# Nanobody substitutions against a DGC domain protein from Methanotrichaceae

Target, a DGC domain protein from Methanotrichaceae: MLEKEDERKEEGCLCATGDLLFLACAGGSNVGQISNQAAVELAKEGRGKFFCLAGIGAHIDAMILSAKERKLVAIDGCPVQCAKKILDHAGLPAALAVVVTDLGIEKSPRLEVEAADCERVAERIKEGLRG

Starting nanobody, numbered sequentially: QLQLQESGPGLVKPSETLSLTCTVSGGSIINIFFYSSWIRQPPGKGLEWIGHIDYEGNTEYNPSLKNRVTISVDTSKNQFSLKLSSVTAADTAVYYCARQEKNTGRIASRGQGTLVTVSS

Predicted complex (target, then binder):
Amino acid sequence: MLEKEDERKEEGCLCATGDLLFLACAGGSNVGQISNQAAVELAKEGRGKFFCLAGIGAHIDAMILSAKERKLVAIDGCPVQCAKKILDHAGLPAALAVVVTDLGIEKSPRLEVEAADCERVAERIKEGLRG
Amino acid sequence: QLQLQESGPGLVKPSETLSLTCTVSGGSIINIFFYSSWIRQPPGKGLEWIGHIDYEGNTEYNPSLKNRVTISVDTSKNQFSLKLSSVTAADTAVYYCARQEKNTGRIASRGQGTLVTVSS
């Protein structure tokens, strides 16, 4: 059965809403993979939920409608901003948009991901949500 | 802000069907994160889960009630409903509709409740 304490929201989100979705480009480069891994790590920390960008891009109505009620964090590897553009095309403006290369992380075709780079991206996202 | 509001008759005769509708505003019942749920609280007792439905129409009911319960959804009206057949005085309760998180079972939002009395 249901517990009354569960009616209170106590999720570990960084902002007042507590309802964040992370959407990463997950492109075919190091910075694309860093964007994905940073989103995964933030979700594992309880900062929000990792959400399916592909579902938004495919215009799955239930996914678009579900995302409308949440704060959206677009995480792109490079300035093409595929994640942000997918969200804009679906009418889902991001509350925060981060580009990995803006942090000085150089794009390469290699798919190797450094933990330090993911931590930098995650920290940038946390800073952006604070203010 | 999402709001839920119960509507329906407050008085139902024994053996008849209790019928309630929940109207959702400020958000969509088409949502992959939530169930649309019915709960009730009989006088002087704790909350009892009746059942839930997702936006696709898949239901799950409290086993003690399932032979008498039907929950349905009308996504075009942003509404979901409860029918409880063959009511008795034991079904007198405050009935709540709620938005329930799928992964935790937590009630994210709840209506103010409506008292339904089963009486001759």

All structures and binding outcomes here come from computed models of the complex, not from measurement.

## The middle of CDR1

Step 1 changes I to V at position 29 of the binder, where isoleucine has no stable target contact. The substitution is expected to enhance affinity, and the variant becomes the current lead. V29 has no stable contact either, so the contacts do not explain the gain.

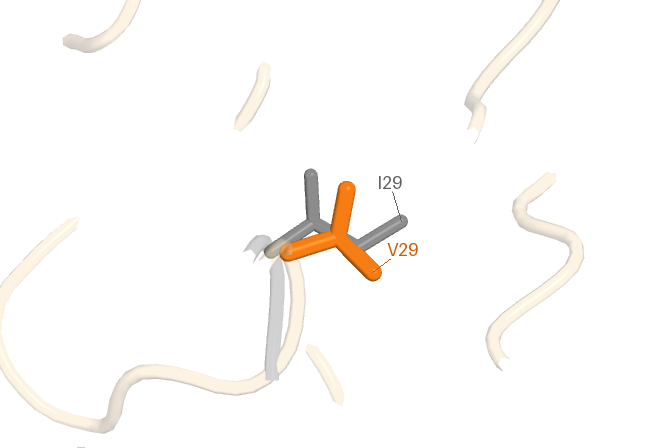
I to V at position 29, with the old side chain gray and the new one orange; target residues, blue in close-ups, are too distant to appear here. These views use one predicted model apiece and draw its polar contacts as dashes; some don't hold up in repeat predictions, and the text doesn't count them.

Step 2 changes N to R at position 31, where asparagine rests against target S66. Affinity is expected to fall sharply, and N31 stays. The variant cannot be placed reliably on the target; a long, charged side chain may not fit so close to this helix.

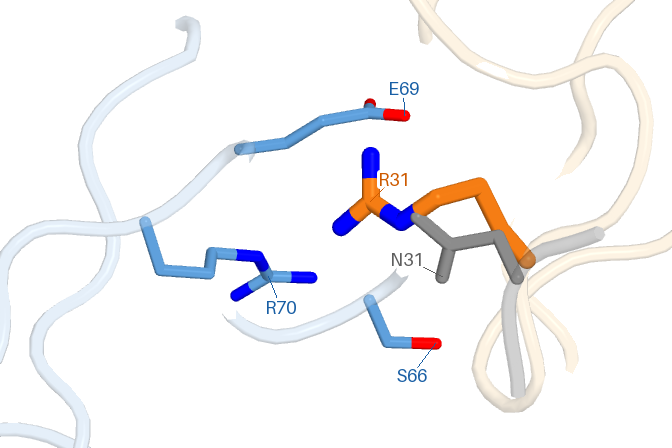
N to R at position 31, overlaid on the earlier pose, with target S66, E69 and R70.

Step 3 changes I to L at position 32. The isoleucine contacts target F51 and A62, and its backbone hydrogen-bonds to target S66. Leucine is expected to enhance affinity and is carried forward. It keeps those interactions and adds packing against target M63 and S66, suggesting that a branch farther from the backbone better matches this largely nonpolar patch.

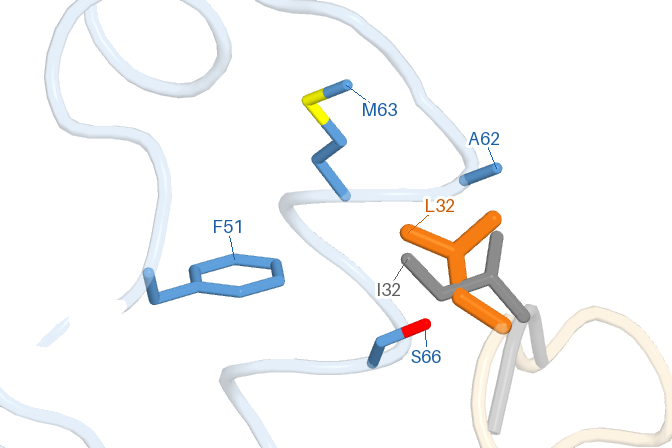
I to L at position 32, the old binder overlaid on the new pose, with target F51, A62, M63 and S66.

## The surface around target K49, F51 and A62

Step 4 combines I to W at position 30, Y to F at position 55 and G to H at position 105. Binder I30 lies against target A62 and L65, Y55 also meets A62, and G105 has no lasting contact. The set is expected to reduce affinity greatly and is dropped. No dependable complex emerges. Tryptophan may crowd the target helix, although its effect is not isolated.

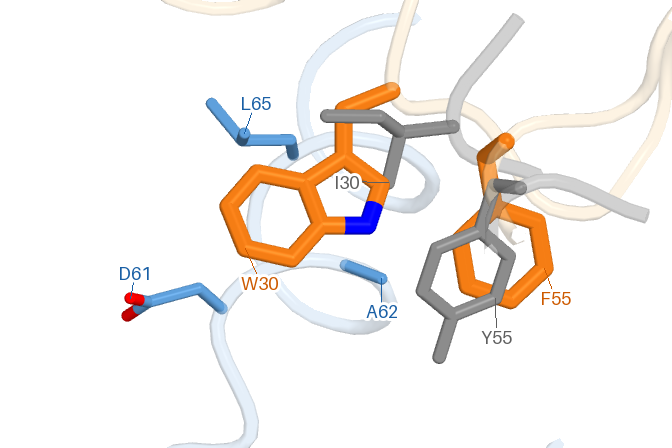
I to W at position 30 and Y to F at position 55, with target D61, A62 and L65.

Step 5 pairs F to Y at position 34 with N to D at position 103. The old residues only graze target R70 and K49, respectively. Together the substitutions are expected to enhance affinity, and both enter the current lead. Y34 now hydrogen-bonds to target R70, and D103 forms a salt bridge with target K49. The added hydroxyl and carboxylate plausibly help by giving these basic residues polar partners, but their shares of the gain are unknown.

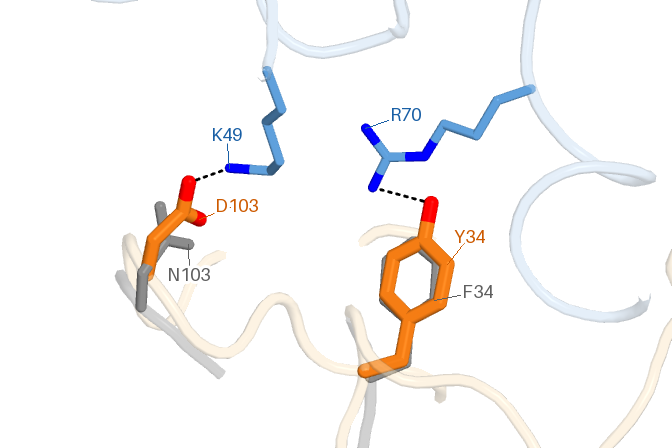
F to Y at position 34 and N to D at position 103, with target K49 and R70.

Step 6 introduces L to F at position 32, E to D at position 60 and R to E at position 99. In the current lead, L32 contacts target F51, M63 and S66, binder E60 has no regular target partner, and R99 forms a salt bridge with target E69. A large reduction in affinity is expected, so none is kept. The binding geometry is uncertain. Glutamate at position 99 could repel target E69, and phenylalanine could overfill the space that leucine occupies.

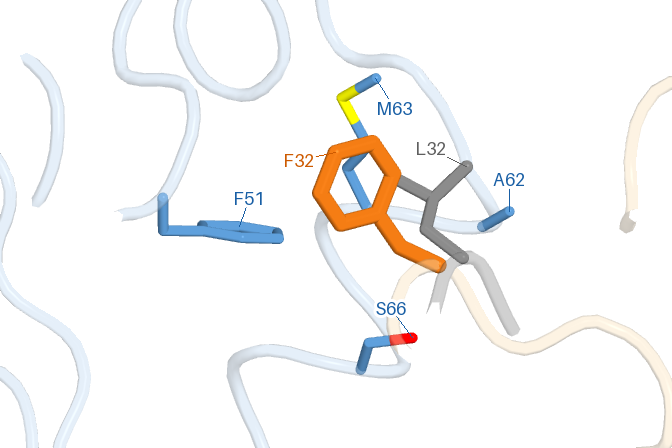
L to F at position 32, with target F51, A62, M63 and S66.

Step 7 changes F to T at position 33, whose ring lies among target L21, K49, F51, S66 and R70. This substitution alone is expected to reduce affinity severely, and F33 is retained. No reliable pose results. Small, polar threonine probably cannot replace a ring that spans both hydrophobic residues and the carbon chains of basic ones.

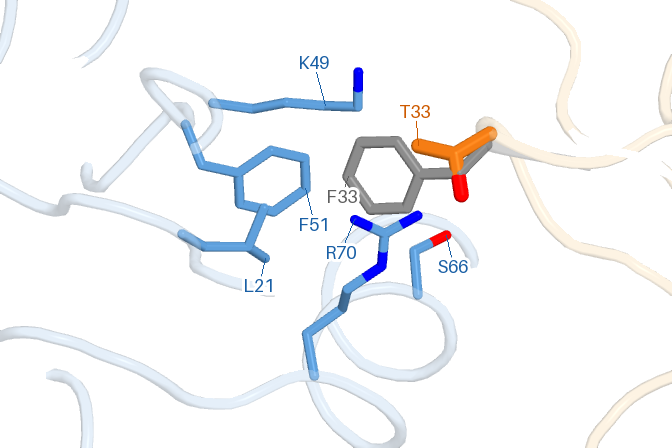
F to T at position 33, overlaid on the earlier pose, with target L21, K49, F51, S66 and R70.

## CDR1 and CDR3

Step 8 pairs Y to Q at position 34 with I to H at position 107. Y34 hydrogen-bonds to target R70, while I107 brushes target L2. Affinity is expected to stay about the same, and the current lead stands. In a shifted pose, Q34 only skims target E69 and R70, and H107 rests against target L2. Binder L32 regains contact with target A62, and binder E101 forms a salt bridge with target R70. These gains may offset the lost hydrogen bond.

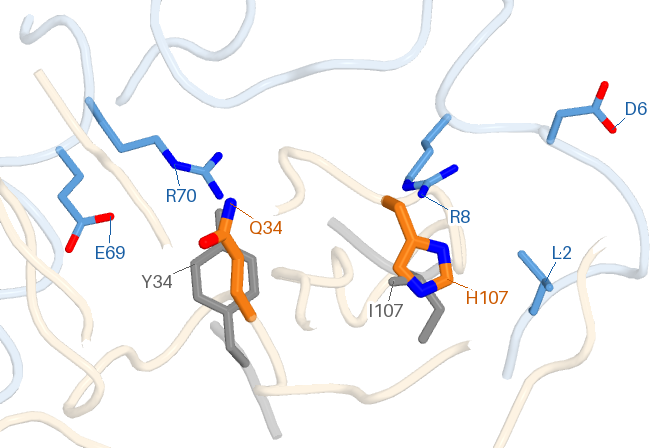
Y to Q at position 34 and I to H at position 107, with target L2, D6, R8, E69 and R70.

Step 9 makes two substitutions, G to R at position 27 and F to V at position 33. G27 has marginal contact with target E69, whereas F33 covers the patch around target L21 and F51. The pair is expected to reduce affinity strongly and is set aside. Its new contacts cannot be assigned with confidence. Loss of the ring could suffice, as in step 7, though arginine may contribute.

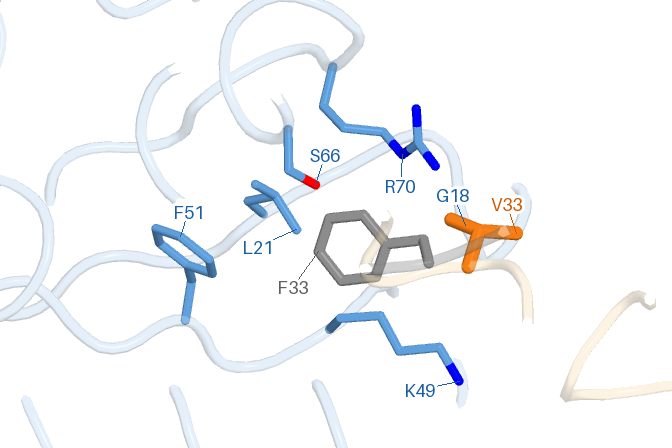
F to V at position 33, with target G18, L21, K49, F51, S66 and R70.

Step 10 combines N to H at position 31, R to F at position 99 and A to K at position 108. N31 adjoins target S66, R99 pairs with target E69, and A108 has no persistent contact. Expected affinity drops far below that of the current lead, which is kept. The model settles on no clear pose. Phenylalanine cannot preserve the salt bridge, and histidine may be too bulky beside the helix.

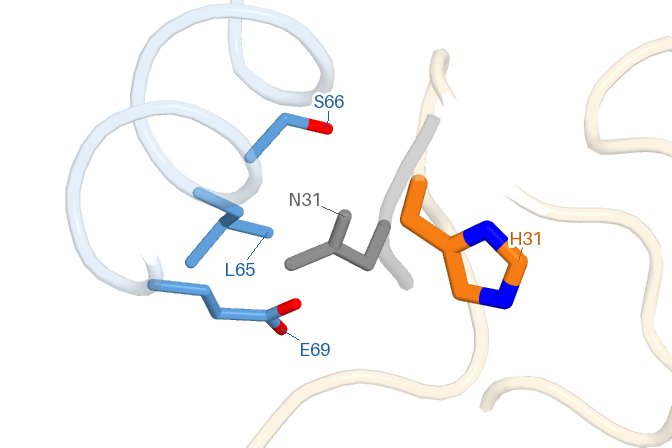
N to H at position 31, with target L65, S66 and E69.

Step 11 changes S to M at position 28 and I to D at position 107. S28 sits against target L65 and hydrogen-bonds through its backbone to target E69; I107 lightly touches target L2. The combination is expected to reduce affinity markedly and is not adopted. With the pose uncertain, the cause remains open: methionine may be too long, or aspartate may be poorly suited to the target's acidic N-terminal segment.

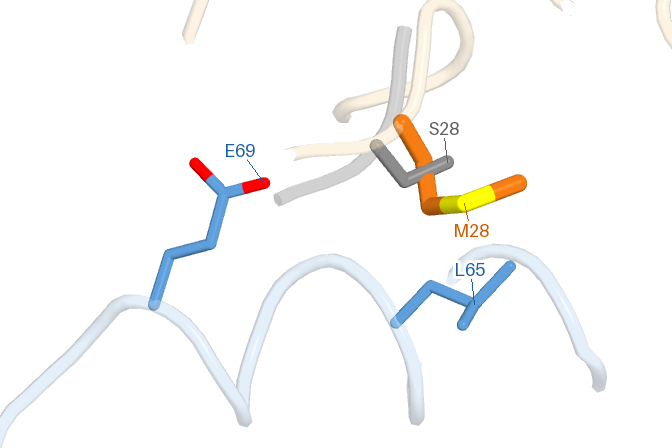
S to M at position 28, with target L65 and E69.

Step 12 introduces L to R at position 32 and Y to D at position 34. L32 nestles against target F51, M63 and S66, and Y34 hydrogen-bonds to target R70. A steep loss of affinity is expected, and both old residues stay. No trustworthy arrangement is found. Burying arginine in a nonpolar patch is likely costly, and aspartate may be too short to reach target R70.

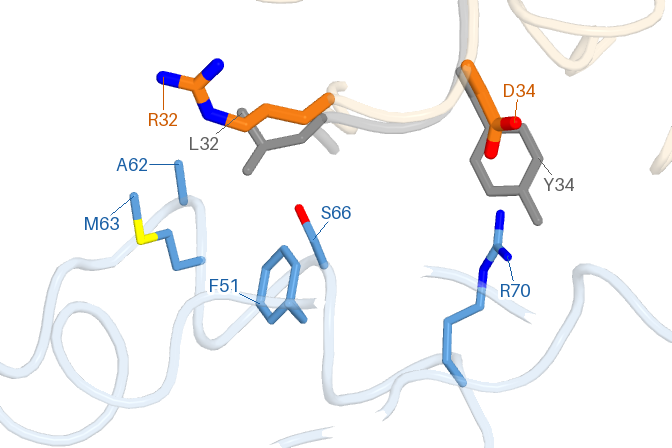
L to R at position 32 and Y to D at position 34, overlaid on the earlier pose, with target F51, A62, M63, S66 and R70.

## The helix face at target L65, S66 and E69

Step 13 combines G to H at position 27, S to K at position 28 and R to K at position 99. All three old residues meet target E69, through a glancing contact, a backbone hydrogen bond and a salt bridge, respectively; S28 also contacts target L65. The set is expected to reduce affinity greatly and is discarded. The pose is unresolved. Extra positive charge near target E69 apparently does not ensure a fit, perhaps because loop shape and side-chain reach matter more.

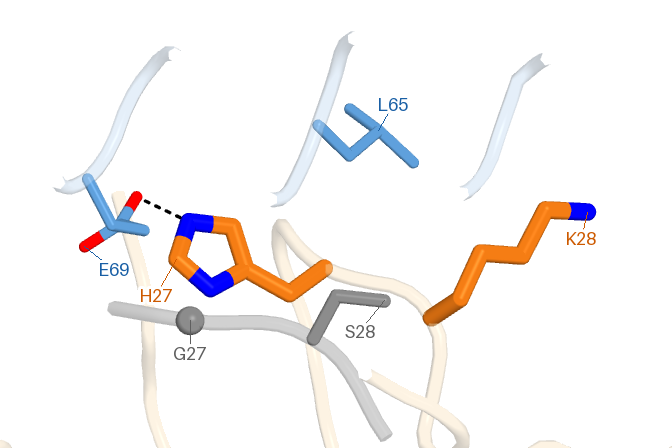
G to H at position 27 and S to K at position 28, with target L65 and E69.

Step 14 combines S to N at position 28, Q to E at position 100 and A to V at position 108. Of the old residues, only S28 consistently touches the target, at L65 and E69. These substitutions are expected to enhance affinity, and all three join the current lead. N28 keeps the serine's contacts, while E100 and V108 gain no stable ones. The pose shifts, and binder N31 acquires a hydrogen bond to target E69. The benefit may therefore be indirect, and no single substitution can be credited.

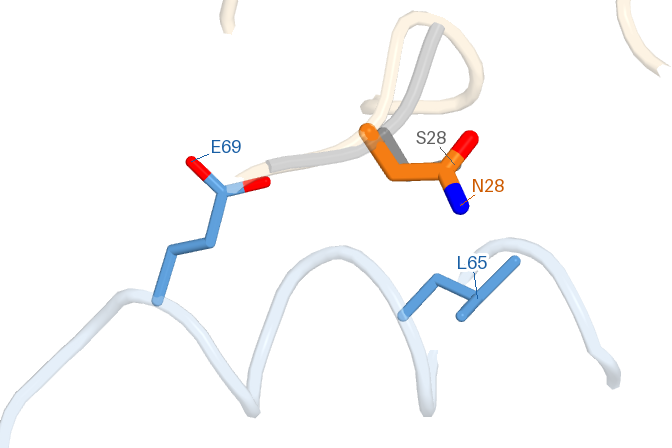
S to N at position 28, with target L65 and E69.

Step 15 changes G to A at position 27, where glycine just reaches target E69. Alanine is expected to reduce affinity, so G27 remains. The same faint contact persists and does not explain the loss. Glycine may allow a backbone shape that residues with side chains adopt less easily.

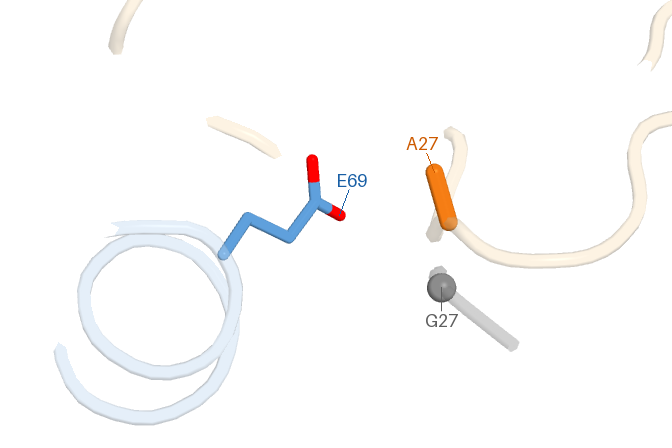
G to A at position 27, with target E69.

Step 16 changes N to Y at position 31, where asparagine lies against target S66 and now hydrogen-bonds to target E69. The expected result is a large reduction in affinity, and N31 is kept. The variant has no well-defined pose. As with arginine in step 2, a larger side chain probably crowds the helix, and here it may also forfeit the hydrogen bond.

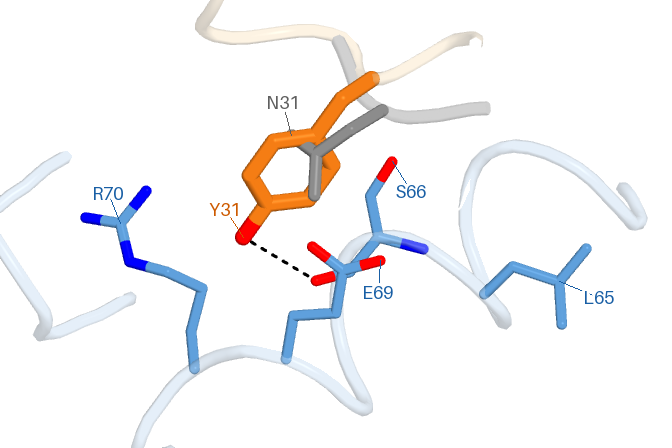
N to Y at position 31, with target L65, S66, E69 and R70.

Step 17 pairs N to E at position 31 with L to T at position 32. N31 engages target S66 and E69, and L32 meets target F51, M63 and S66. The pair is expected to reduce affinity sharply, leaving the current lead in place. No reliable contacts can be read from the model. Glutamate may repel target E69, while threonine offers less nonpolar surface than leucine.

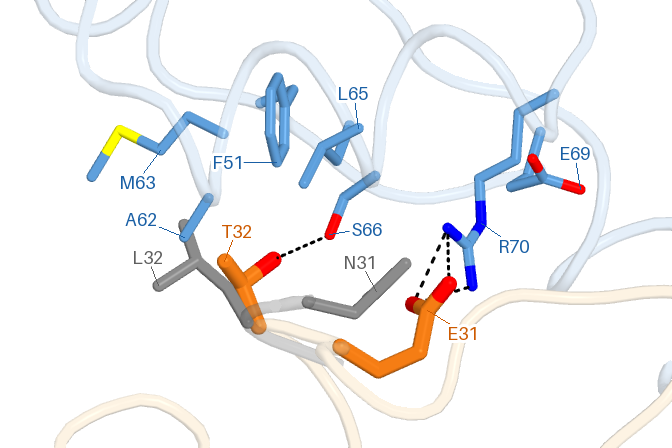
N to E at position 31 and L to T at position 32, with target residues including F51, M63, S66 and E69.

## The interface as a whole

The highest-ranked variant comes from step 14 and carries V29, L32, Y34, D103, N28, E100 and V108. Together these are expected to enhance affinity greatly over the starting nanobody, and the interface is modelled with confidence.

Final sequence: QLQLQESGPGLVKPSETLSLTCTVSGGNVINLFYYSSWIRQPPGKGLEWIGHIDYEGNTEYNPSLKNRVTISVDTSKNQFSLKLSSVTAADTAVYYCAREEKDTGRIVSRGQGTLVTVSS

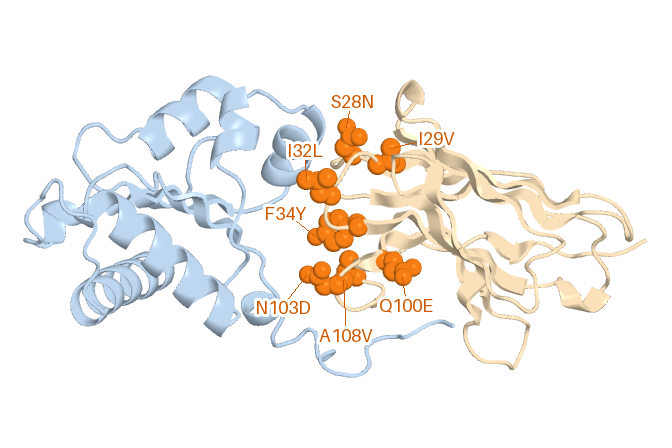
The final complex, with the target pale blue, the binder pale orange and side chains that differ from the start as orange spheres.

The predictions favor a binder that lays CDR1 along the target helix from A62 to E69 and onto neighboring target F51 and L21. Single substitutions give the clearest support for an aromatic ring at position 33, leucine at 32, a compact polar asparagine at 31, valine at 29 and glycine at 27. Binder I30 and Y55 cover target A62, N28 and I30 meet target L65, and framework I39, L47 and W49 gather around target L2.

Around this core, the favored designs offer complementary polar partners: R99 for target E69, D103 for target K49 and Y34 for target R70. That evidence comes from combined substitutions, and the Y34 hydrogen bond appears replaceable when other contacts compensate. The predictions argue most clearly against shrinking F33 or enlarging N31. Less directly, they disfavor charged, polar or aromatic residues at position 32, long or bulky ones at 28 and 30, and replacement of R99.